# Side-chain preferences of a minibinder for a bacterial methylated-DNA–protein-cysteine methyltransferase

A phenylalanine on a helix rich in charged residues was the most distinctive feature of the binding site, which also included a proline-containing loop. The target was a bacterial methylated-DNA–protein-cysteine methyltransferase, a DNA repair protein. All structures and binding outcomes described here were computed, and none was tested experimentally.

Target sequence: MLYKKFVSPIGVLTIFSSGKGICRIDFENEESVLEEFEEGSKFYIEECIRQLDLYFRKKLKKFDLKLDVYGTEFQKAVWNEVFNIPYGVVRTYGQIAKLIGKPNAQRAVGQALNKNPIPIVIPCHRVIGSNGSLTGFGGGIEIKKFLLRHEGVEVH

Starting binder sequence: MVTAERVHEEFHRLLRKARKGIDSPEERALYEFLMRIVEKIWAGQEEELMREFRESRFKGMVQ

Backbone model:
Amino acid sequence: MLYKKFVSPIGVLTIFSSGKGICRIDFENEESVLEEFEEGSKFYIEECIRQLDLYFRKKLKKFDLKLDVYGTEFQKAVWNEVFNIPYGVVRTYGQIAKLIGKPNAQRAVGQALNKNPIPIVIPCHRVIGSNGSLTGFGGGIEIKKFLLRHEGVEVH
Amino acid sequence: MVTAERVHEEFHRLLRKARKGIDSPEERALYEFLMRIVEKIWAGQEEELMREFRESRFKGMVQ
Repeated sequence: MLYKKFVSPIGVLTIFSSGKGICRIDFENEESVLEEFEEGSKFYIEECIRQLDLYFRKKLKKFDLKLDVYGTEFQKAVWNEVFNIPYGVVRTYGQIAKLIGKPNAQRAVGQALNKNPIPIVIPCHRVIGSNGSLTGFGGGIEIKKFLLRHEGVEVH
Repeated sequence: MVTAERVHEEFHRLLRKARKGIDSPEERALYEFLMRIVEKIWAGQEEELMREFRESRFKGMVQ
């Protein structure tokens, strides 16, 4: 289990891999516990950093990475559907709930997106409230605003 | 002399501060300005970033 830090426009990201792929990205948090991971990089982390760099340079709009995602079947359904939201496009929590066949589960969708282990790559920042609300993003509203503006989505 | 790196470092400082709330209207305005321009470093537009910064009312707020 490996991790590596990457300097980004929004602070230092910590990228984690298993032997199967990328399993976690943390936003800048100097108090993150790294107990079961050792510092280093191999194929998965190096490719993730390369693609993140291209994303922030506006030269990549869709990630093509091996992911090792752990969660409930409901969480995985949500994260899979969110992964398909195109760059610069937003969806509502209700739209995601409908797409996964559970149209009354907007709140549970929000909870699943708050638990997204691989933000940016699984683009939970592209899911917003039906009134335009930016709450529910695990990295906080300021990073969500940045990522949306980066992708050409107007936010206030 | 202020560099693009220093401007980016100031944006990071303010981004971290914004998670707790920025009380100063002047710092809030600087933060919103920097949020719009800092990505120019990654877009290969560092000279444009520094020109916009030096022409802005914020040029004296970053050391």

The 63-residue binder met the target with two helices. The first lay along the target's Ser8–Gly11 loop and reached its Glu28, Glu142 and Phe146. The second followed the target helix from Glu142 to His150 and extended to target Phe56, Arg57 and Lys58. Each candidate was made from the current lead, the best design up to that point, and compared with it.

## 1. S24T

The swap S24T gave a predicted gain in affinity. Neither serine nor threonine at this position, in the loop between the binder's first two helices, made steady contact with the target. Binder Arg19, however, now rested against target Glu142 and Ile143. The branched threonine may have adjusted the loop and the neighbouring helix end, an indirect effect that the contacts could only suggest. This candidate became the current lead.

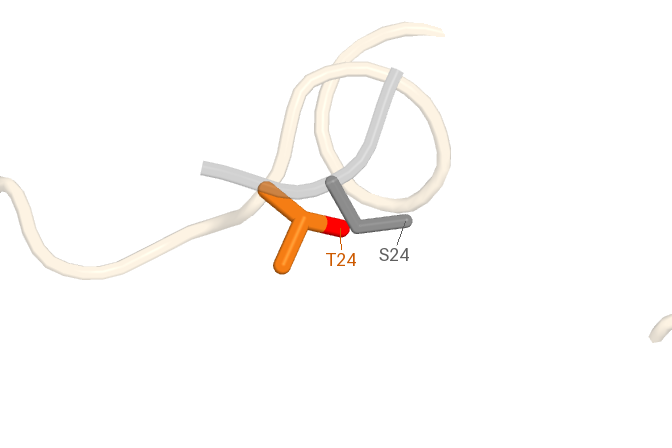
The S24T swap, with the old side chain in gray and the new in orange; target residues, blue in other close-ups, were too distant to draw. Each close-up shows one of several predicted models, with close polar atoms joined by dashes; the description keeps to bonds found in a majority of the models.

## 2. K59E

Predicted affinity was essentially unchanged by K59E. The position lay in a loop near the binder's C-terminus and did not engage the target with either charge. The swap was not kept.

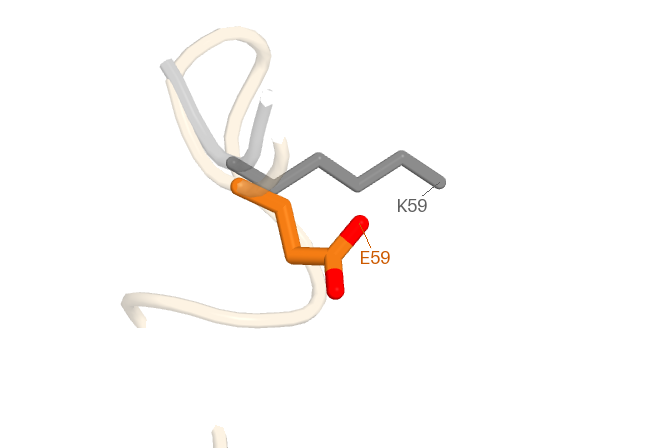
The K59E swap, with no target residue near enough to show.

## 3. H8F/E32L

The H8F/E32L candidate was predicted to bind worse and was set aside. In the current lead, binder His8 only grazed target Ser8 and Pro9, while binder Glu32, on the second helix, formed a salt bridge with target Arg149 despite lying near the like-charged Glu142. The candidate could not be placed reliably on the target. Both swaps exchanged polar groups for hydrophobic ones, but their effects could not be separated.

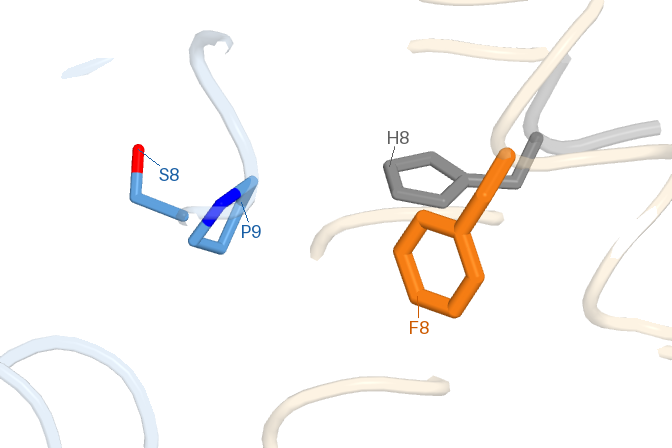
The H8F swap beside target Ser8 and Pro9.

## 4. E39I

With E39I, predicted affinity was much higher. Glu39, on the binder's second helix, had formed a salt bridge with target Lys58 and a hydrogen bond with target His150. Isoleucine instead nestled against the target's Phe146, Arg149 and His150. Binder Leu15, Met35 and Val38 also gained packing against target Ile143, Lys145 and Phe146, respectively, although binder Trp42 lost its backbone hydrogen bond to target Arg57.

Aromatic rings and the aliphatic stem of an arginine can offer a largely nonpolar surface even in a charged neighbourhood. Isoleucine probably suited that surface better than a carboxylate, which is costly to remove from water. The swap was carried forward.

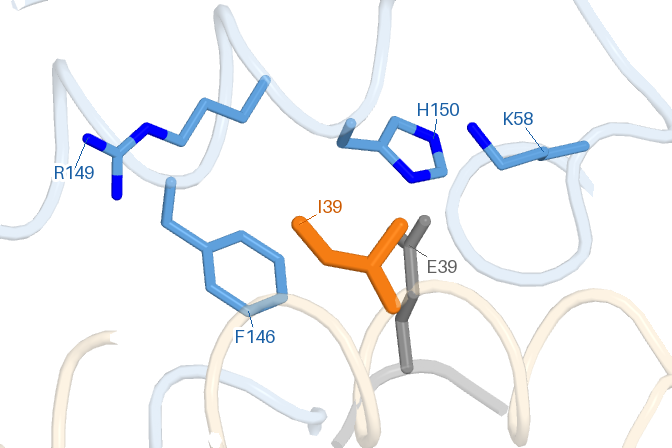
The E39I swap among target Lys58, Phe146, Arg149 and His150.

## 5. A43T

A predicted loss followed A43T, at the end of the binder's second helix. Alanine and threonine both lay against target Lys58, so the contacts did not explain the difference. A β-branched residue may have fitted less well here, or weakened the helix. Alanine was retained.

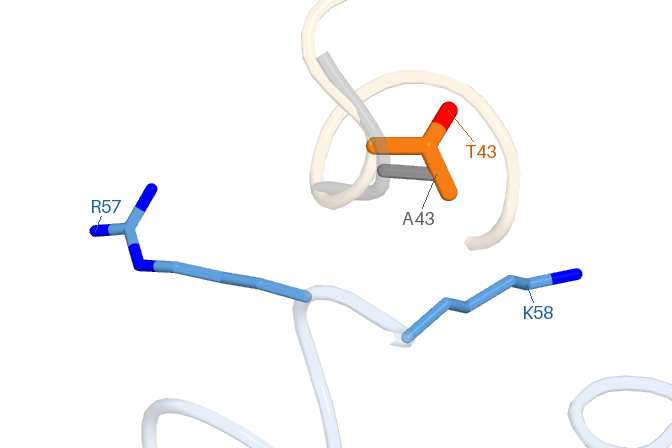
The A43T swap next to target Arg57 and Lys58.

## 6. I39R

The I39R candidate was predicted to bind far worse. Binder Ile39 had fitted against target Phe146, Arg149 and His150, whereas arginine yielded no dependable model of the complex. A long cation would plausibly disturb that packing and be repelled by target Lys58 and Arg149. Isoleucine, now favored over side chains of either charge, stayed.

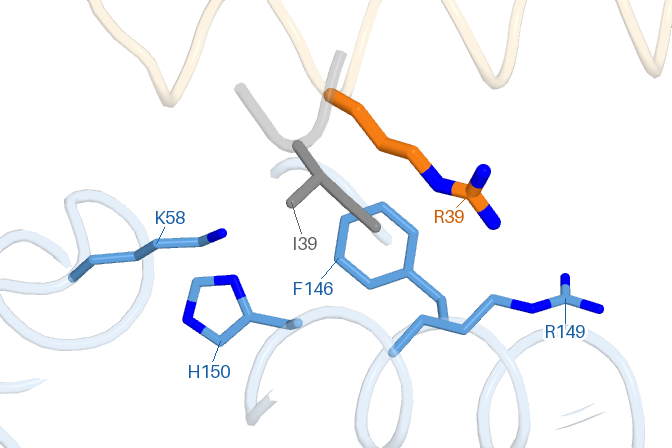
The I39R swap with target Lys58, Phe146, Arg149 and His150.

## 7. F11N/E32L

Combining two swaps as F11N/E32L produced a large predicted loss. Phe11, on the binder's first helix, had leaned on target Phe146, and binder Glu32 had paired with target Lys145 and Arg149. No trustworthy binding arrangement emerged for the candidate, which was dropped. Asparagine cannot reproduce contact between aromatic rings, and leucine cannot form a salt bridge, so either swap could have contributed. E32L had also appeared in the third candidate, again with a partner that obscured its role.

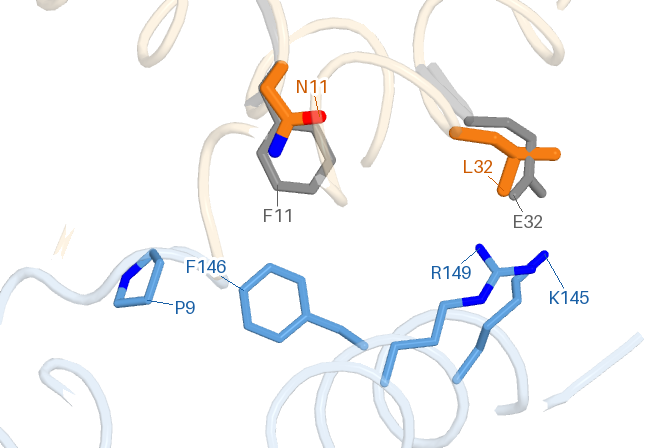
The F11N/E32L candidate overlaid on the earlier design's pose, with target Pro9, Lys145, Phe146 and Arg149.

## 8. H12V/L49A

Predicted affinity rose sharply with H12V/L49A. His12, on the binder's first helix, had hydrogen-bonded to the backbone of target Ser8 and Pro9 and touched Pro9 and Gly11. The smaller valine kept only the contact with target Gly11. Binder His8, one turn away, took over the backbone hydrogen bonds and settled against target Pro9, while binder Val38 lost contact with target Phe146.

Valine may have made room for His8 to meet the loop more favorably. Position 49, on the binder's third helix, had no lasting target contact before or after, but it could have influenced the fold, so neither swap could be credited alone. Both entered the current lead.

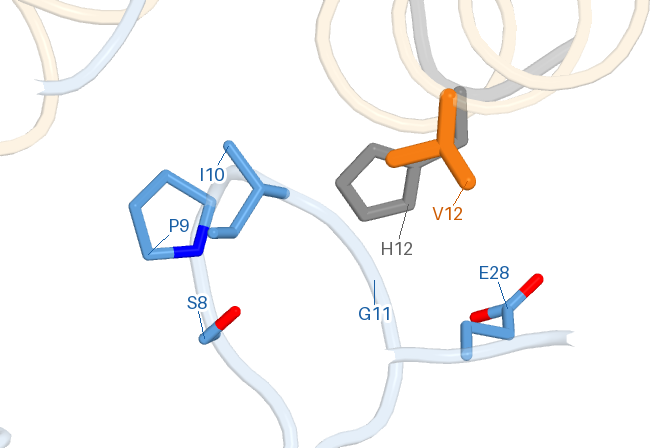
The H12V swap with target Ser8, Pro9, Ile10, Gly11 and Glu28.

## 9. R16G

R16G left predicted binding about where it was. Glycine removed the salt bridge from the binder's first helix to target Glu28, and binder Trp42 lost its packing against target Arg57. The bridge apparently contributed little, as is common for ion pairs open to water. The current lead stood.

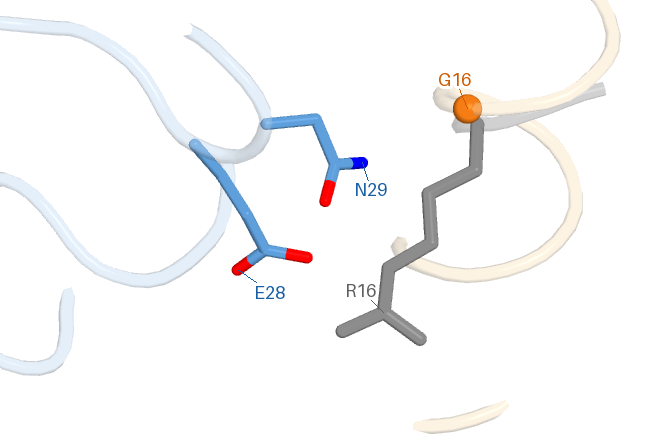
The R16G swap near target Glu28 and Asn29.

## 10. R57P

The R57P candidate was predicted to bind about as well as the current lead and was not adopted. The binder's own Arg57 lay in its C-terminal loop, where neither arginine nor proline held any persistent contact with the target.

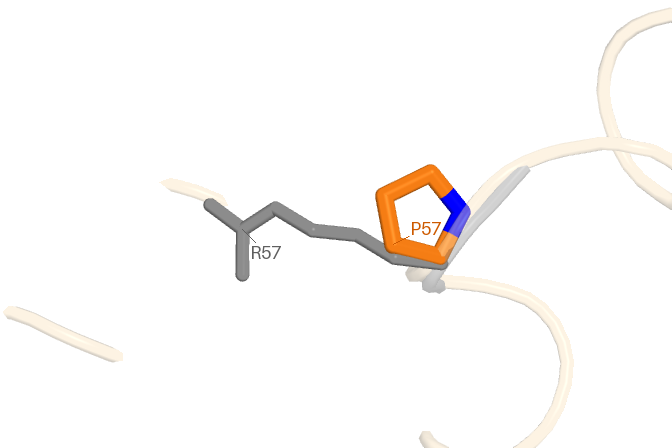
The binder's R57P swap, too far from the target for any of its residues to appear.

## 11. R16E

Reversing a charge with R16E made no appreciable difference to predicted affinity. The salt bridge to target Glu28 gave way to a hydrogen bond with target Asn29, and binder Arg19 lost its hydrogen bond to the backbone of target Gly139. Together with R16G, this suggested that the position did not need a positive charge. The current lead was unchanged.

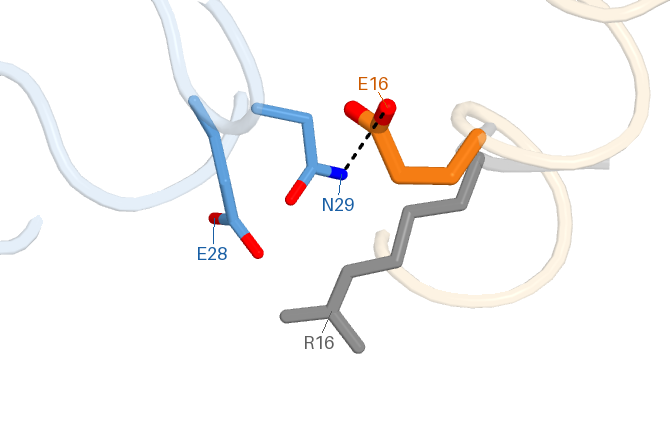
The R16E swap facing target Glu28 and Asn29.

## 12. R36P/A43G

The pair R36P/A43G was neutral in predicted binding. Binder position 36 did not engage the target with either residue. Binder Ala43 had rested on target Lys58, whereas glycine merely brushed Phe56, Arg57 and Lys58, and binder Val38 regained contact with target Phe146. Proline and glycine both tend to destabilize helices, and the contacts did not clearly explain why the second helix tolerated them. Neither was kept.

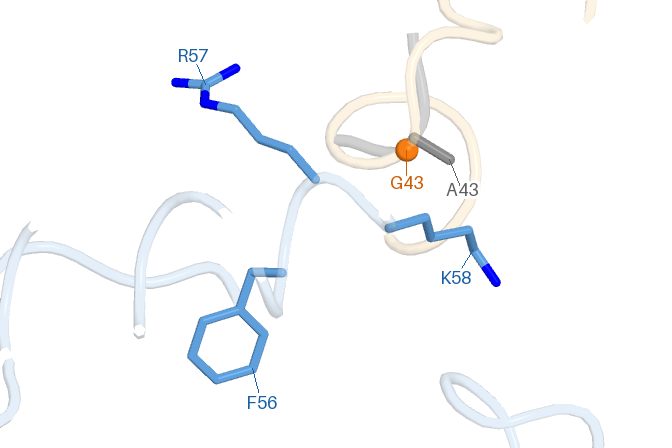
The A43G swap alongside target Phe56, Arg57 and Lys58.

## 13. Y31H/W42F

Predicted affinity held level with Y31H/W42F, both on the binder's second helix. Histidine preserved the tyrosine's hydrogen bond to target Glu142, though not its packing. Binder Trp42 had spanned target Ser8, Pro9, Phe56 and Arg57, while phenylalanine reached only Pro9. Elsewhere, binder Val38 gained contact with target Phe146, and binder Arg19 ceased to lie against target Glu142. The smaller rings may have preserved the interactions that mattered most, but they were not carried forward.

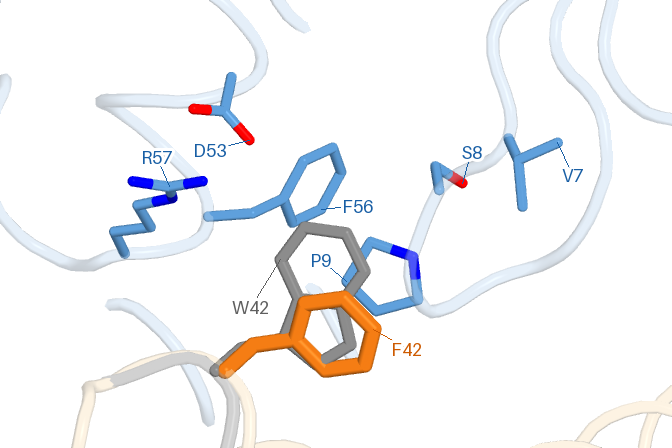
The W42F swap with target Val7, Ser8, Pro9, Asp53, Phe56 and Arg57.

## 14. E32W/M35W

For E32W/M35W, predicted affinity was much lower. Binder Glu32 had formed salt bridges with target Lys145 and Arg149, and binder Met35 had stretched across the target's Lys145, Phe146 and Arg149. The candidate's position on the target could not be modelled with confidence. Two bulky indoles a turn apart may have crowded the opposing target helix, although the share of each remained unknown. Both were discarded.

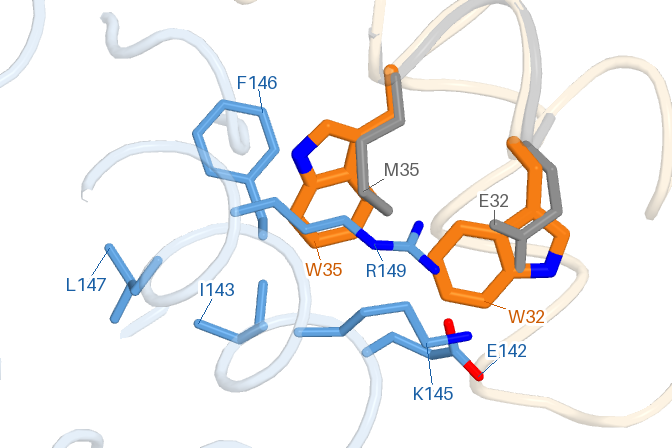
The E32W/M35W candidate superimposed on the earlier design's pose, with target Glu142, Ile143, Lys145, Phe146, Leu147 and Arg149.

## 15. V12M/W42Y

V12M/W42Y brought neither a predicted gain nor a loss. Methionine touched target Ile10 as well as Gly11, while tyrosine kept the tryptophan's contacts with target Pro9 and Phe56 but not Ser8 or Arg57. Binder His8 lost its hydrogen bond to the target's Ser8 backbone, and binder Val38 lost contact with target Pro9. The changes may have offset one another, or each may have been minor. The current lead was retained.

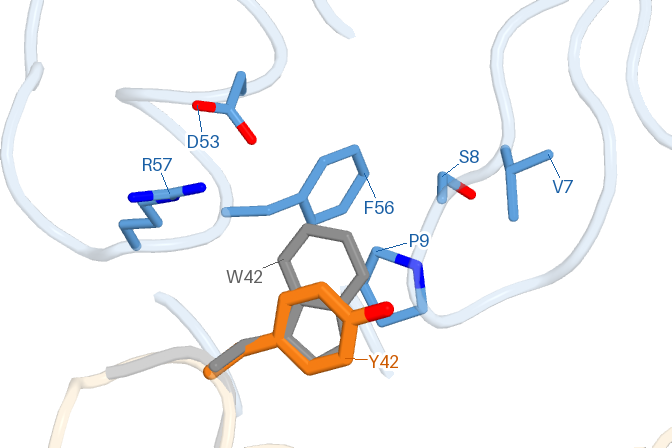
The W42Y swap amid target Val7, Ser8, Pro9, Asp53, Phe56 and Arg57.

## 16. E32Q

Predicted binding was comparable after E32Q, and the swap was not taken up. Glutamine gave up the salt bridges to target Lys145 and Arg149, and binder Met35 no longer touched Lys145. The neutral amide also removed a like charge near target Glu142, which may have compensated. The bridges thus seemed dispensable, and their removal alone was unlikely to explain the predicted losses in candidates carrying leucine or tryptophan here.

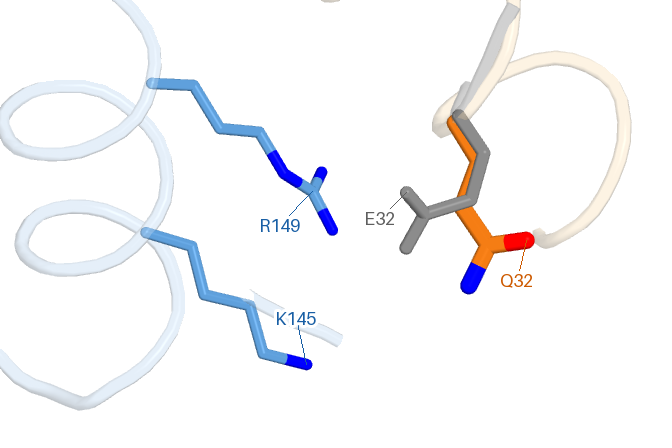
The E32Q swap opposite target Lys145 and Arg149.

## The best design and what the predictions favored

The best design was the eighth candidate, which carried H12V/S24T/E39I/L49A relative to the start. It was predicted to bind far better than the starting binder, and its interface was modelled with confidence.

Final binder sequence: MVTAERVHEEFVRLLRKARKGIDTPEERALYEFLMRIVIKIWAGQEEEAMREFRESRFKGMVQ

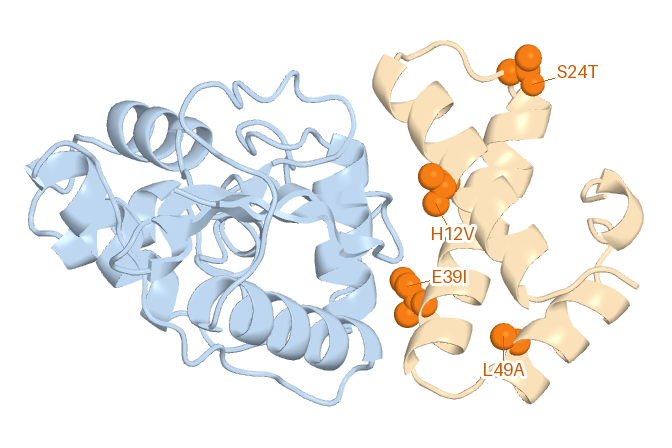
The final complex, with the target in pale blue, the binder in pale orange and the side chains that differ from the start as orange spheres.

The predictions favored nonpolar packing around target Phe146, supplied by binder Phe11, Met35 and Ile39. The evidence was clearest at position 39, where isoleucine far outperformed glutamate and arginine; positions 11 and 35 were changed only alongside position 32. At the target's Ser8–Gly11 loop, the favored arrangement had binder His8 hydrogen-bonding to the backbone, a hydrophobic residue at binder position 12 and an aromatic ring at 42, where phenylalanine and tyrosine were tolerated in paired swaps. Binder Leu15 and Arg19 also lined the interface but were never varied, and both residues tried at binder position 31 hydrogen-bonded to target Glu142.

Away from the interface, the predictions preferred threonine to serine at binder position 24, while Ala49 was supported only together with Val12. They were largely indifferent to the salt bridges from binder positions 16 and 32 and to the C-terminal loop swaps. They argued against a charge at binder position 39 and threonine at 43 and, with the uncertainty of paired swaps, against phenylalanine at 8, asparagine at 11, tryptophan at 35, and leucine or tryptophan at 32.